Engineer: The binder covers a stretch of helix and its flanking loops on a YolD-like protein from Ligilactobacillus saerimneri.

The target sequence is: MKNREHLREELVNKEYIPARNHPRMPRTKRATQFAPFAALTGFEQEVALIREKYQRKRYLDQAAQTQIWTLLTQSVTEHRPLVIEYFNEAVGYYDEVTGVVTNLDNRRQECILANKQVMYLENIGGVWFR

The starting minibinder is: SLQGEVAYAFLKVARGEMPASELQRLAMEWIRENIGDEIDEEFLERLDSLIDDTIEVLIEELGVREPEVKDIKKVIKRKLLAVAEQVLAEQ

The two are predicted to dock like this:
Amino acid sequence: MKNREHLREELVNKEYIPARNHPRMPRTKRATQFAPFAALTGFEQEVALIREKYQRKRYLDQAAQTQIWTLLTQSVTEHRPLVIEYFNEAVGYYDEVTGVVTNLDNRRQECILANKQVMYLENIGGVWFR
Amino acid sequence: SLQGEVAYAFLKVARGEMPASELQRLAMEWIRENIGDEIDEEFLERLDSLIDDTIEVLIEELGVREPEVKDIKKVIKRKLLAVAEQVLAEQ
């Protein structure tokens, strides 16, 4: 019932709309409210893109995690800069971040660099001294 | 339940087994039963419950992993809020 009334309003307000799914913004916010409703369109594709992004994230075994912890600790005690391979969750790739580690927090699973940058241990792919 | 039906509809759409238009219809039905005159805190709590159920289905049946959960929840919430605005505009 109400859907037919809404559809009629869309037809009355359209200027040039080649199909029901017209993302065009013709006149006002009110006009865009009467475009065909496809809010859940693309859900499959968005999920696939998210899953593909996290496919590039590495999940380290216990030996690798222990090695990373050891080197982070060494950076703290020796005040030595460390190169940290860090997963950038915004883009789904690893970046290199260099800095001296000043804090390690095992409970929060994070470390803090001298520049106050917080690094989550689960996002660290590798560390090394230059 | 209808909430369960919506949660499994998200799964089927994510698998390519159901068109997004059918998920839209079910989501609108759920929202009509759960929303009053506006998007308020009570509705948002119910919406979060639906999202949590949906994520559990996706973890169990689609193999969604923990680091993906945050991003997928944001997508689901954004889309369901868009559907909720649509329902409110039709009232």

What does that surface offer?

Analyst: Target residues L40 and F43 form a hydrophobic patch, followed by E46, I50, R51, K53 and Y54 along the helix and Y59 in a loop. The binder meets them mainly with its fourth helix. Every structure and outcome here comes from computational prediction, with no binding measured.

Engineer: Take Q24F+R65K+K79R. Binder Q24 hydrogen-bonds to the target's L40 backbone, R65 reaches Y54 and Y59, and K79 engages the A39 and T41 backbone, L40, F43 and E46.

Analyst: Predicted affinity is unchanged, so the start remains the incumbent. In a shifted pose, F24 trades its hydrogen bond for packing against target P36, F37 and L40. K65 loses contact, while R79 preserves lysine's interactions. Gains and losses may cancel.

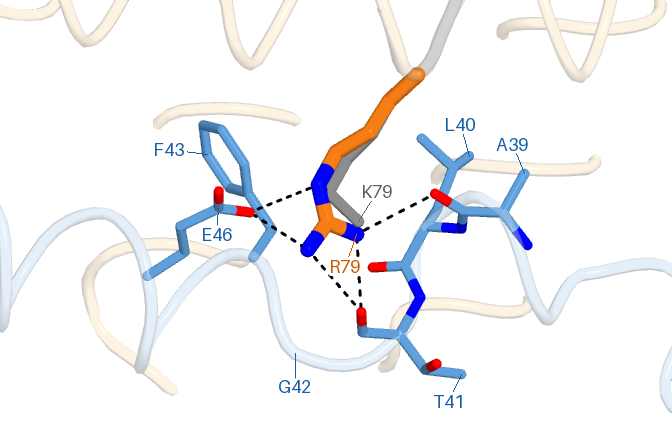
K79R near target L40, F43 and E46, with the old side chain gray, the new one orange and target residues blue. The close-ups each come from a single predicted structure, whose polar contacts are dashed; the text follows the consensus of the predictions, so the two can differ.

Engineer: What about R65W+P67I+I76F? Besides R65, that replaces P67, against target Y54 and Y59, and I76, against F43.

Analyst: It scores below the incumbent. W65 finds no lasting partner and I67 keeps only Y54. F76 still meets F43, but the binder moves and its A14 and V75 lose that ring. Extra bulk may disturb the fit.

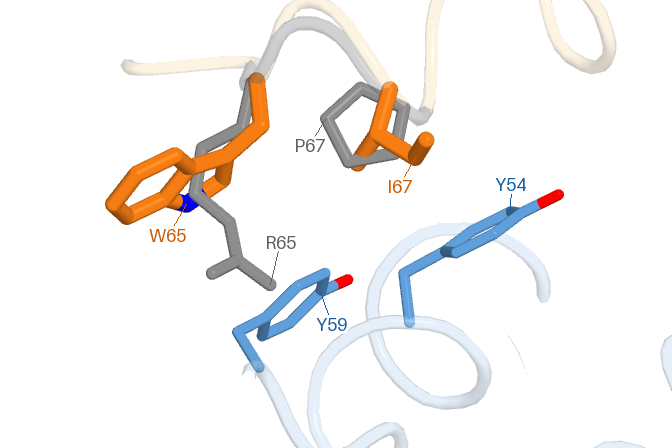
P67I and R65W with target Y54 and Y59.

Engineer: And V13Q+R65E? V13, in the first helix, rests against target F43, and R65 has its two tyrosines.

Analyst: Computed binding stays level. Q13 hydrogen-bonds to the target's E44 backbone instead, and E65 makes no stable contact as the pose adjusts. The arginine's contacts seem dispensable here.

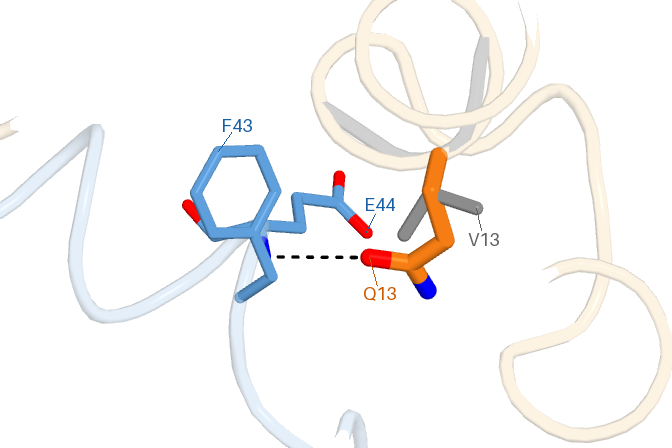
V13Q with target F43 and E44.

Engineer: Next is V75D+V83M, both in the fourth helix. V75 lies against target F43 and E46, and V83 against L40.

Analyst: That is a predicted loss. The binder docks differently, with D75 at target K53 and Y54, and M83 on F43. A carboxylate probably sits poorly between an aromatic ring and a glutamate, though the methionine may contribute.

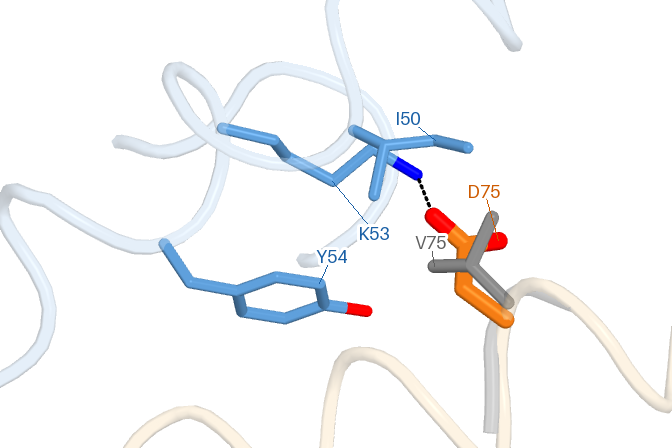
V75D with target I50, K53 and Y54.

Engineer: How does G4A+R65K+P67G fare? G4 is off the interface, while R65 and P67 both touch target Y54 and Y59.

Analyst: Predicted affinity rises, and this becomes the incumbent. A4 remains uninvolved, K65 lies against Y59, and G67 only grazes Y54, K57 and Y59. The contacts don't explain the gain. Glycine may let the binder settle differently, and alanine may steady the first helix, but neither is tested alone.

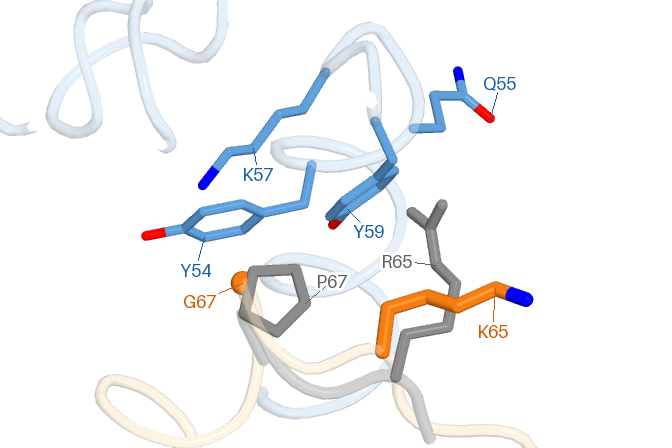
P67G and R65K with target Y54, K57 and Y59.

Engineer: From there, consider A27S+L62N+E68Q. A27 skims target L40, the L62 backbone hydrogen-bonds to R51, and E68 forms a salt bridge with R51 while leaning on Y54.

Analyst: Computed binding goes down sharply. S27 and N62 keep their predecessors' contacts. Q68 lies against I50, R51 and Y54, but a neutral amide cannot form the salt bridge, and binder G63 loses its backbone hydrogen bond to R51. A weaker hold on that arginine is the likely cause.

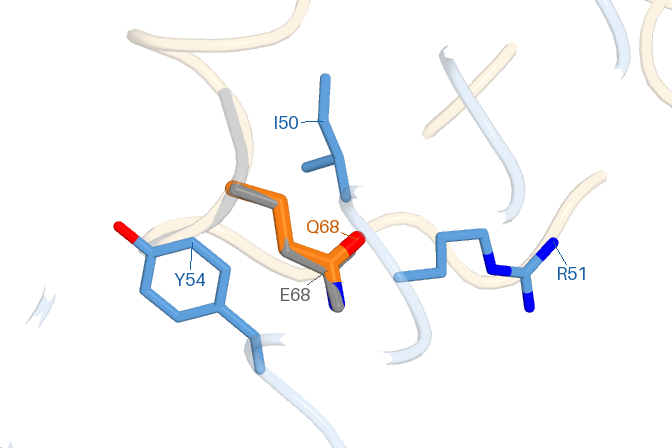
E68Q with target I50, R51 and Y54.

Engineer: Then E68D+K74E? That shortens the partner of target R51 and reverses the charge of K74, which has no regular contact.

Analyst: The predicted loss is large. D68 touches I50 and Y54 but not R51, and E74 stays unpaired. Binder G63 lets go of R51, and K70 loses its salt bridge to target E89. Position 68 seems to need reach as well as charge, although the charge reversal could also matter.

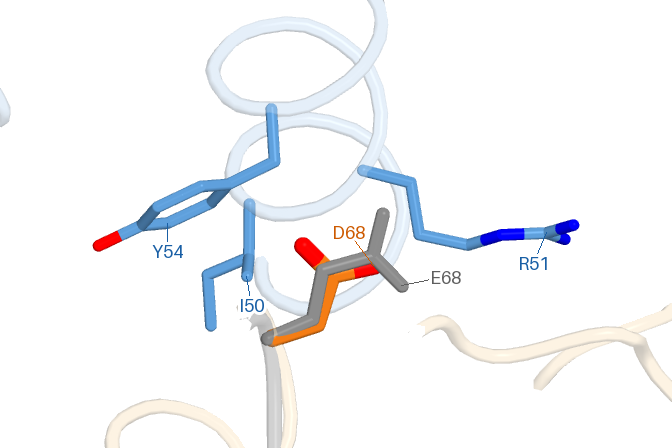
E68D with target I50, R51 and Y54.

Engineer: What of F10I+E66N+D71W? F10 covers target L40 and F43, E66 is free, and D71 contacts I50, pairs with K53 and hydrogen-bonds to Y54.

Analyst: This is expected to reduce affinity. I10 keeps only F43, and N66 hardly reaches the target. W71 retains I50 and Y54 but gives up the salt bridge. New contacts near the target's N-terminus apparently cannot make up for these losses.

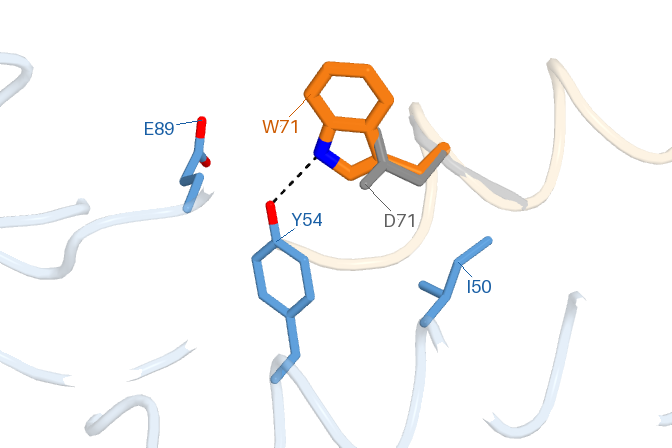
D71W with target I50, Y54 and E89.

Engineer: Suppose the candidate is L62E+I76W. L62 holds target R51 through its backbone, and I76 touches F43.

Analyst: It scores far below the incumbent. E62 gains a salt bridge to R51 and W76 stays on F43, but the binder shifts, its G63 releasing R51 and its F10 leaving L40. Tryptophan may crowd the patch, or the leucine may be needed to support the binder's loop.

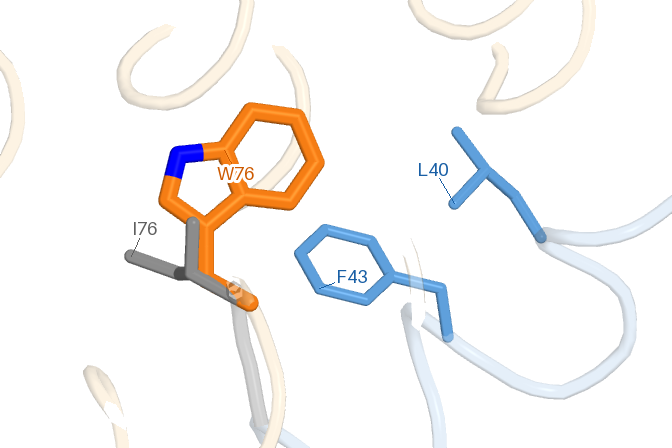
I76W with target L40 and F43.

Engineer: And V64I+A82K? V64 just brushes target R51, as A82 does A39.

Analyst: There is no clear predicted change, and the incumbent stays. I64 sits more fully against R51, while K82 remains marginal. These edge positions seem to have room for larger side chains without benefiting.

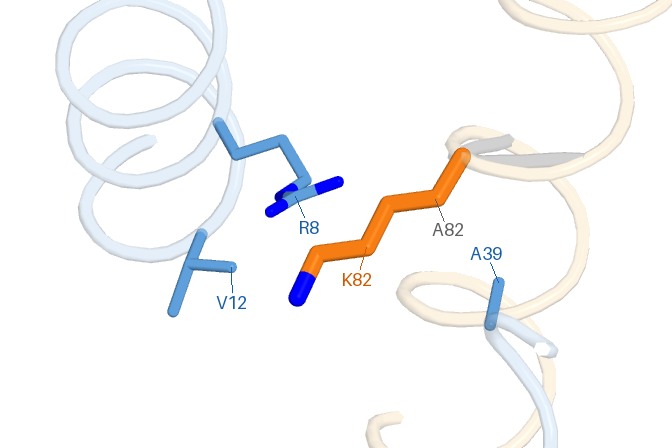
A82K with target R8, V12 and A39.

Engineer: Now E68N+R78A. E68 pairs with target R51, and R78 with target E46.

Analyst: Predicted affinity falls steeply. N68 keeps to I50 and Y54, A78 reaches nothing, and G63 again loses R51. Both salt bridges vanish together, so their shares are unknown, but the result fits the other substitutions at 68.

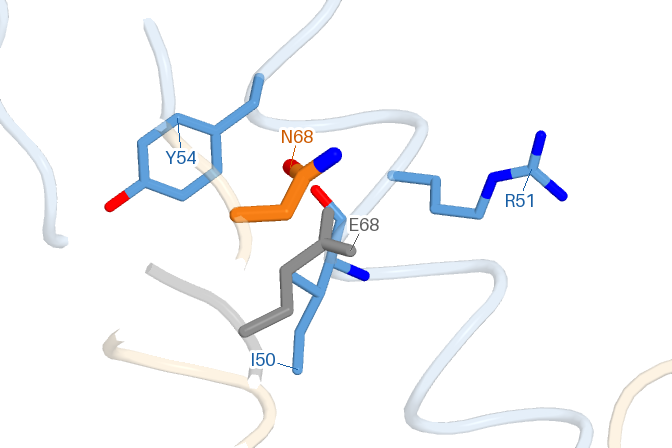
E68N with target I50, R51 and Y54.

Engineer: What happens with F10R+E68Q+V83P? F10 and V83 cover the target's hydrophobic patch, and E68 holds R51.

Analyst: Computed binding drops a long way, and the binder adopts another pose. R10 pairs with target E44, Q68 moves to I50 and Y59, and P83 detaches. Both ends of the interface are disturbed, and proline probably distorts the fourth helix too.

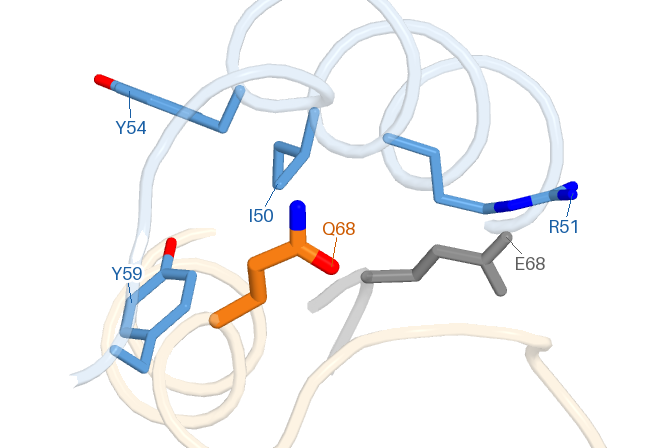
E68Q with target I50, R51, Y54 and Y59.

Engineer: Take L23F+L62E+G63E. L23 touches target L40, and the backbones of L62 and G63 both bind R51.

Analyst: That brings a large predicted loss. F23 stays on L40 and E62 loses contact. E63 keeps the backbone bond and adds a salt bridge to R51, but binder E68 loses its own, and F10 and Q24 give up interactions with L40. An added acid may compete for the arginine instead of reinforcing the grip.

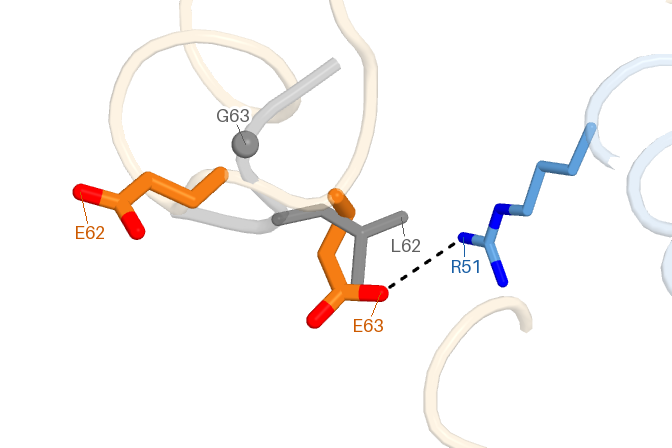
G63E and L62E with target R51.

Engineer: How about K74H+K79F? K74 is unengaged, whereas K79 bonds to the target's backbone, lies across L40 and F43, and pairs with E46.

Analyst: It scores level with the incumbent and is not kept. H74 stays free. In an adjusted pose, F79 loses the polar interactions but nestles against A39, L40, G42 and F43. Hydrophobic packing plausibly compensates.

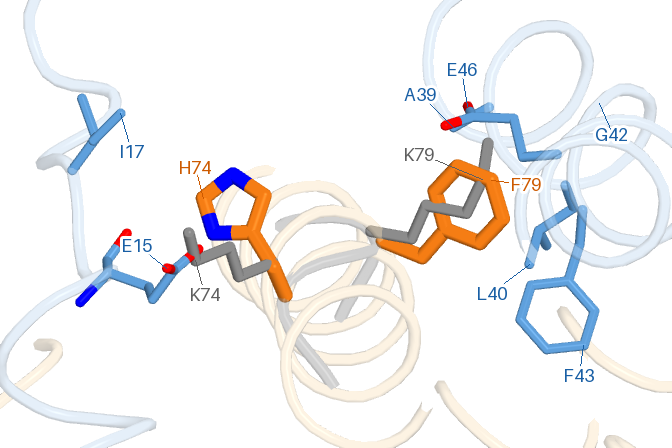
K79F and K74H with target A39, L40, G42, F43 and E46.

Engineer: Next, D52E+G67S. D52 is away from the target, and G67 lightly touches Y54, K57 and Y59.

Analyst: Computed binding goes down. E52 remains uninvolved, and S67 both touches and hydrogen-bonds to Y59, so the contacts don't account for it. The backbone here may prefer glycine, though D52E could act within the binder.

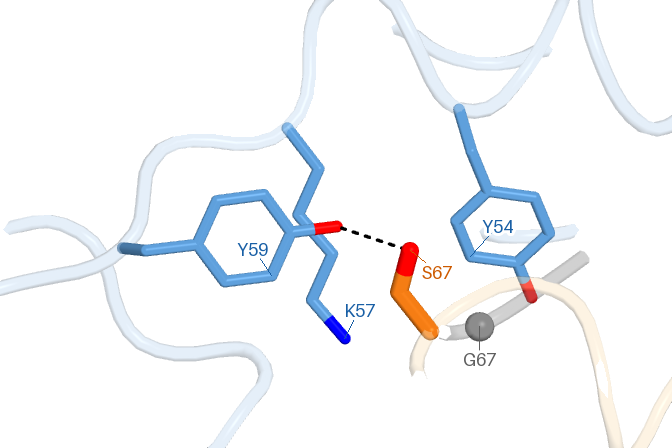
G67S with target Y54, K57 and Y59.

Engineer: And E5R+E66P? Neither glutamate has a lasting partner on the target.

Analyst: This is expected to enhance affinity, and it takes over as incumbent. R5 makes no contact, but P66 rests against target Y59, and in the shifted pose the G67 backbone hydrogen-bonds to that tyrosine. Proline suits the start of a helix and may fix this turn in place. Removing negative charge could also help.

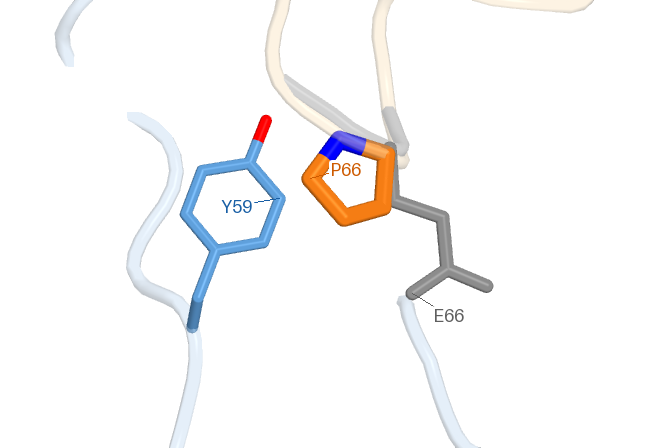
E66P with target Y59.

Engineer: On that design, what does D37E+K65L+L88A do? Only K65 touches the target, at Y59.

Analyst: Predicted affinity falls. L65 still meets Y59 and the other two remain off the interface, although the pose moves. The contacts give no clear reason, and changes within the binder may be responsible.

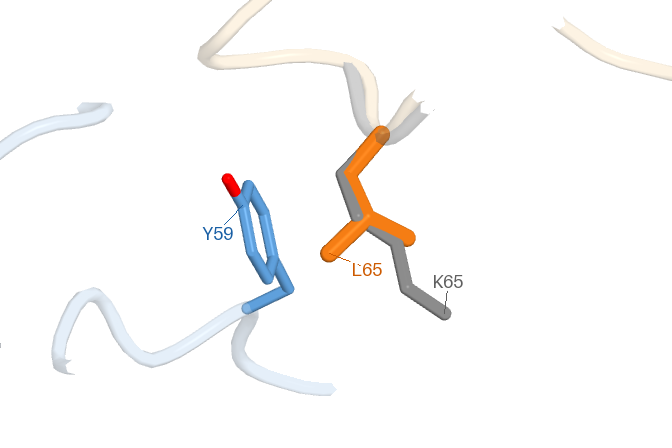
K65L with target Y59.

Engineer: Consider A20S+G67P. A20 skirts target A38, L40 and T41, and G67 has its backbone bond to Y59.

Analyst: It scores far below the incumbent. S20 stays peripheral. P67 lies against Y54, K57 and Y59, but the hydrogen bond disappears and P66 comes off Y59. Proline lacks a backbone NH, and consecutive prolines probably constrain the turn too much.

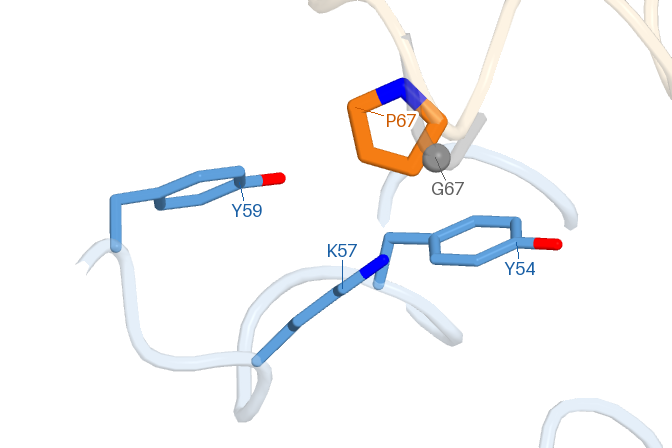
G67P with target Y54, K57 and Y59.

Engineer: What about K65R+P66E+G67P? All three currently engage target Y59, and the mutations restore the starting residues.

Analyst: The result is a predicted loss. R65 hydrogen-bonds to Y59 and the Y54 backbone, P67 touches both tyrosines, and E66 detaches. Because A4 and R5 remain, this suggests that the rebuilt turn matters as a unit.

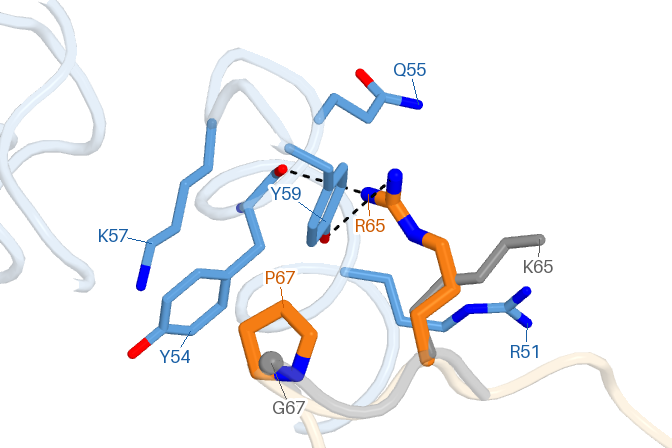
G67P and K65R with target R51, Y54, K57 and Y59.

Engineer: Which design comes out best overall?

Analyst: The one carrying G4A+E5R+R65K+E66P+P67G. It scores above the start, with a confidently predicted interface.

Its sequence is: SLQARVAYAFLKVARGEMPASELQRLAMEWIRENIGDEIDEEFLERLDSLIDDTIEVLIEELGVKPGEVKDIKKVIKRKLLAVAEQVLAEQ

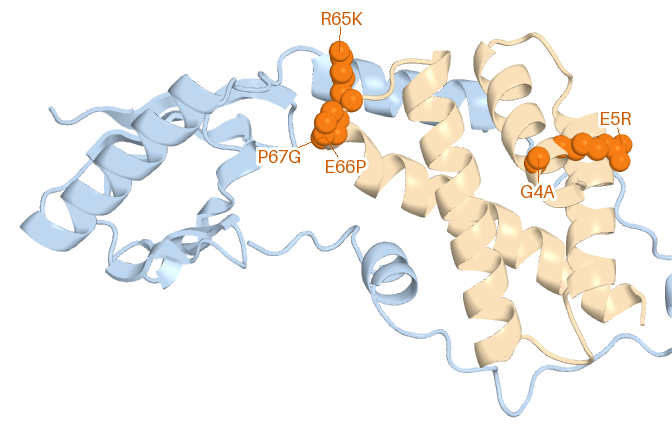
The final complex, with the target pale blue, the binder pale orange and side chains differing from the start as orange spheres.

Engineer: So what does this target want from a binder?

Analyst: The predictions favor glutamate at binder position 68 for target R51, supported by the backbones of L62 and G63. They favor K65, P66 and G67 beside target Y59, and hydrophobic cover for L40 and F43 from F10, L23, V75, I76 and V83. Binder D71, R78 and K70 supply complementary charges for target K53, E46 and E89. Position 79 appears to accept a long basic or an aromatic side chain.

Mutations came in groups, so individual assignments are inferences. With that caution, the predictions argue against shortening or neutralizing E68, adding acids at 62 or 63, putting aromatic bulk at 76, placing charges at 10 or 75, and replacing G67, even when the replacement adds a contact.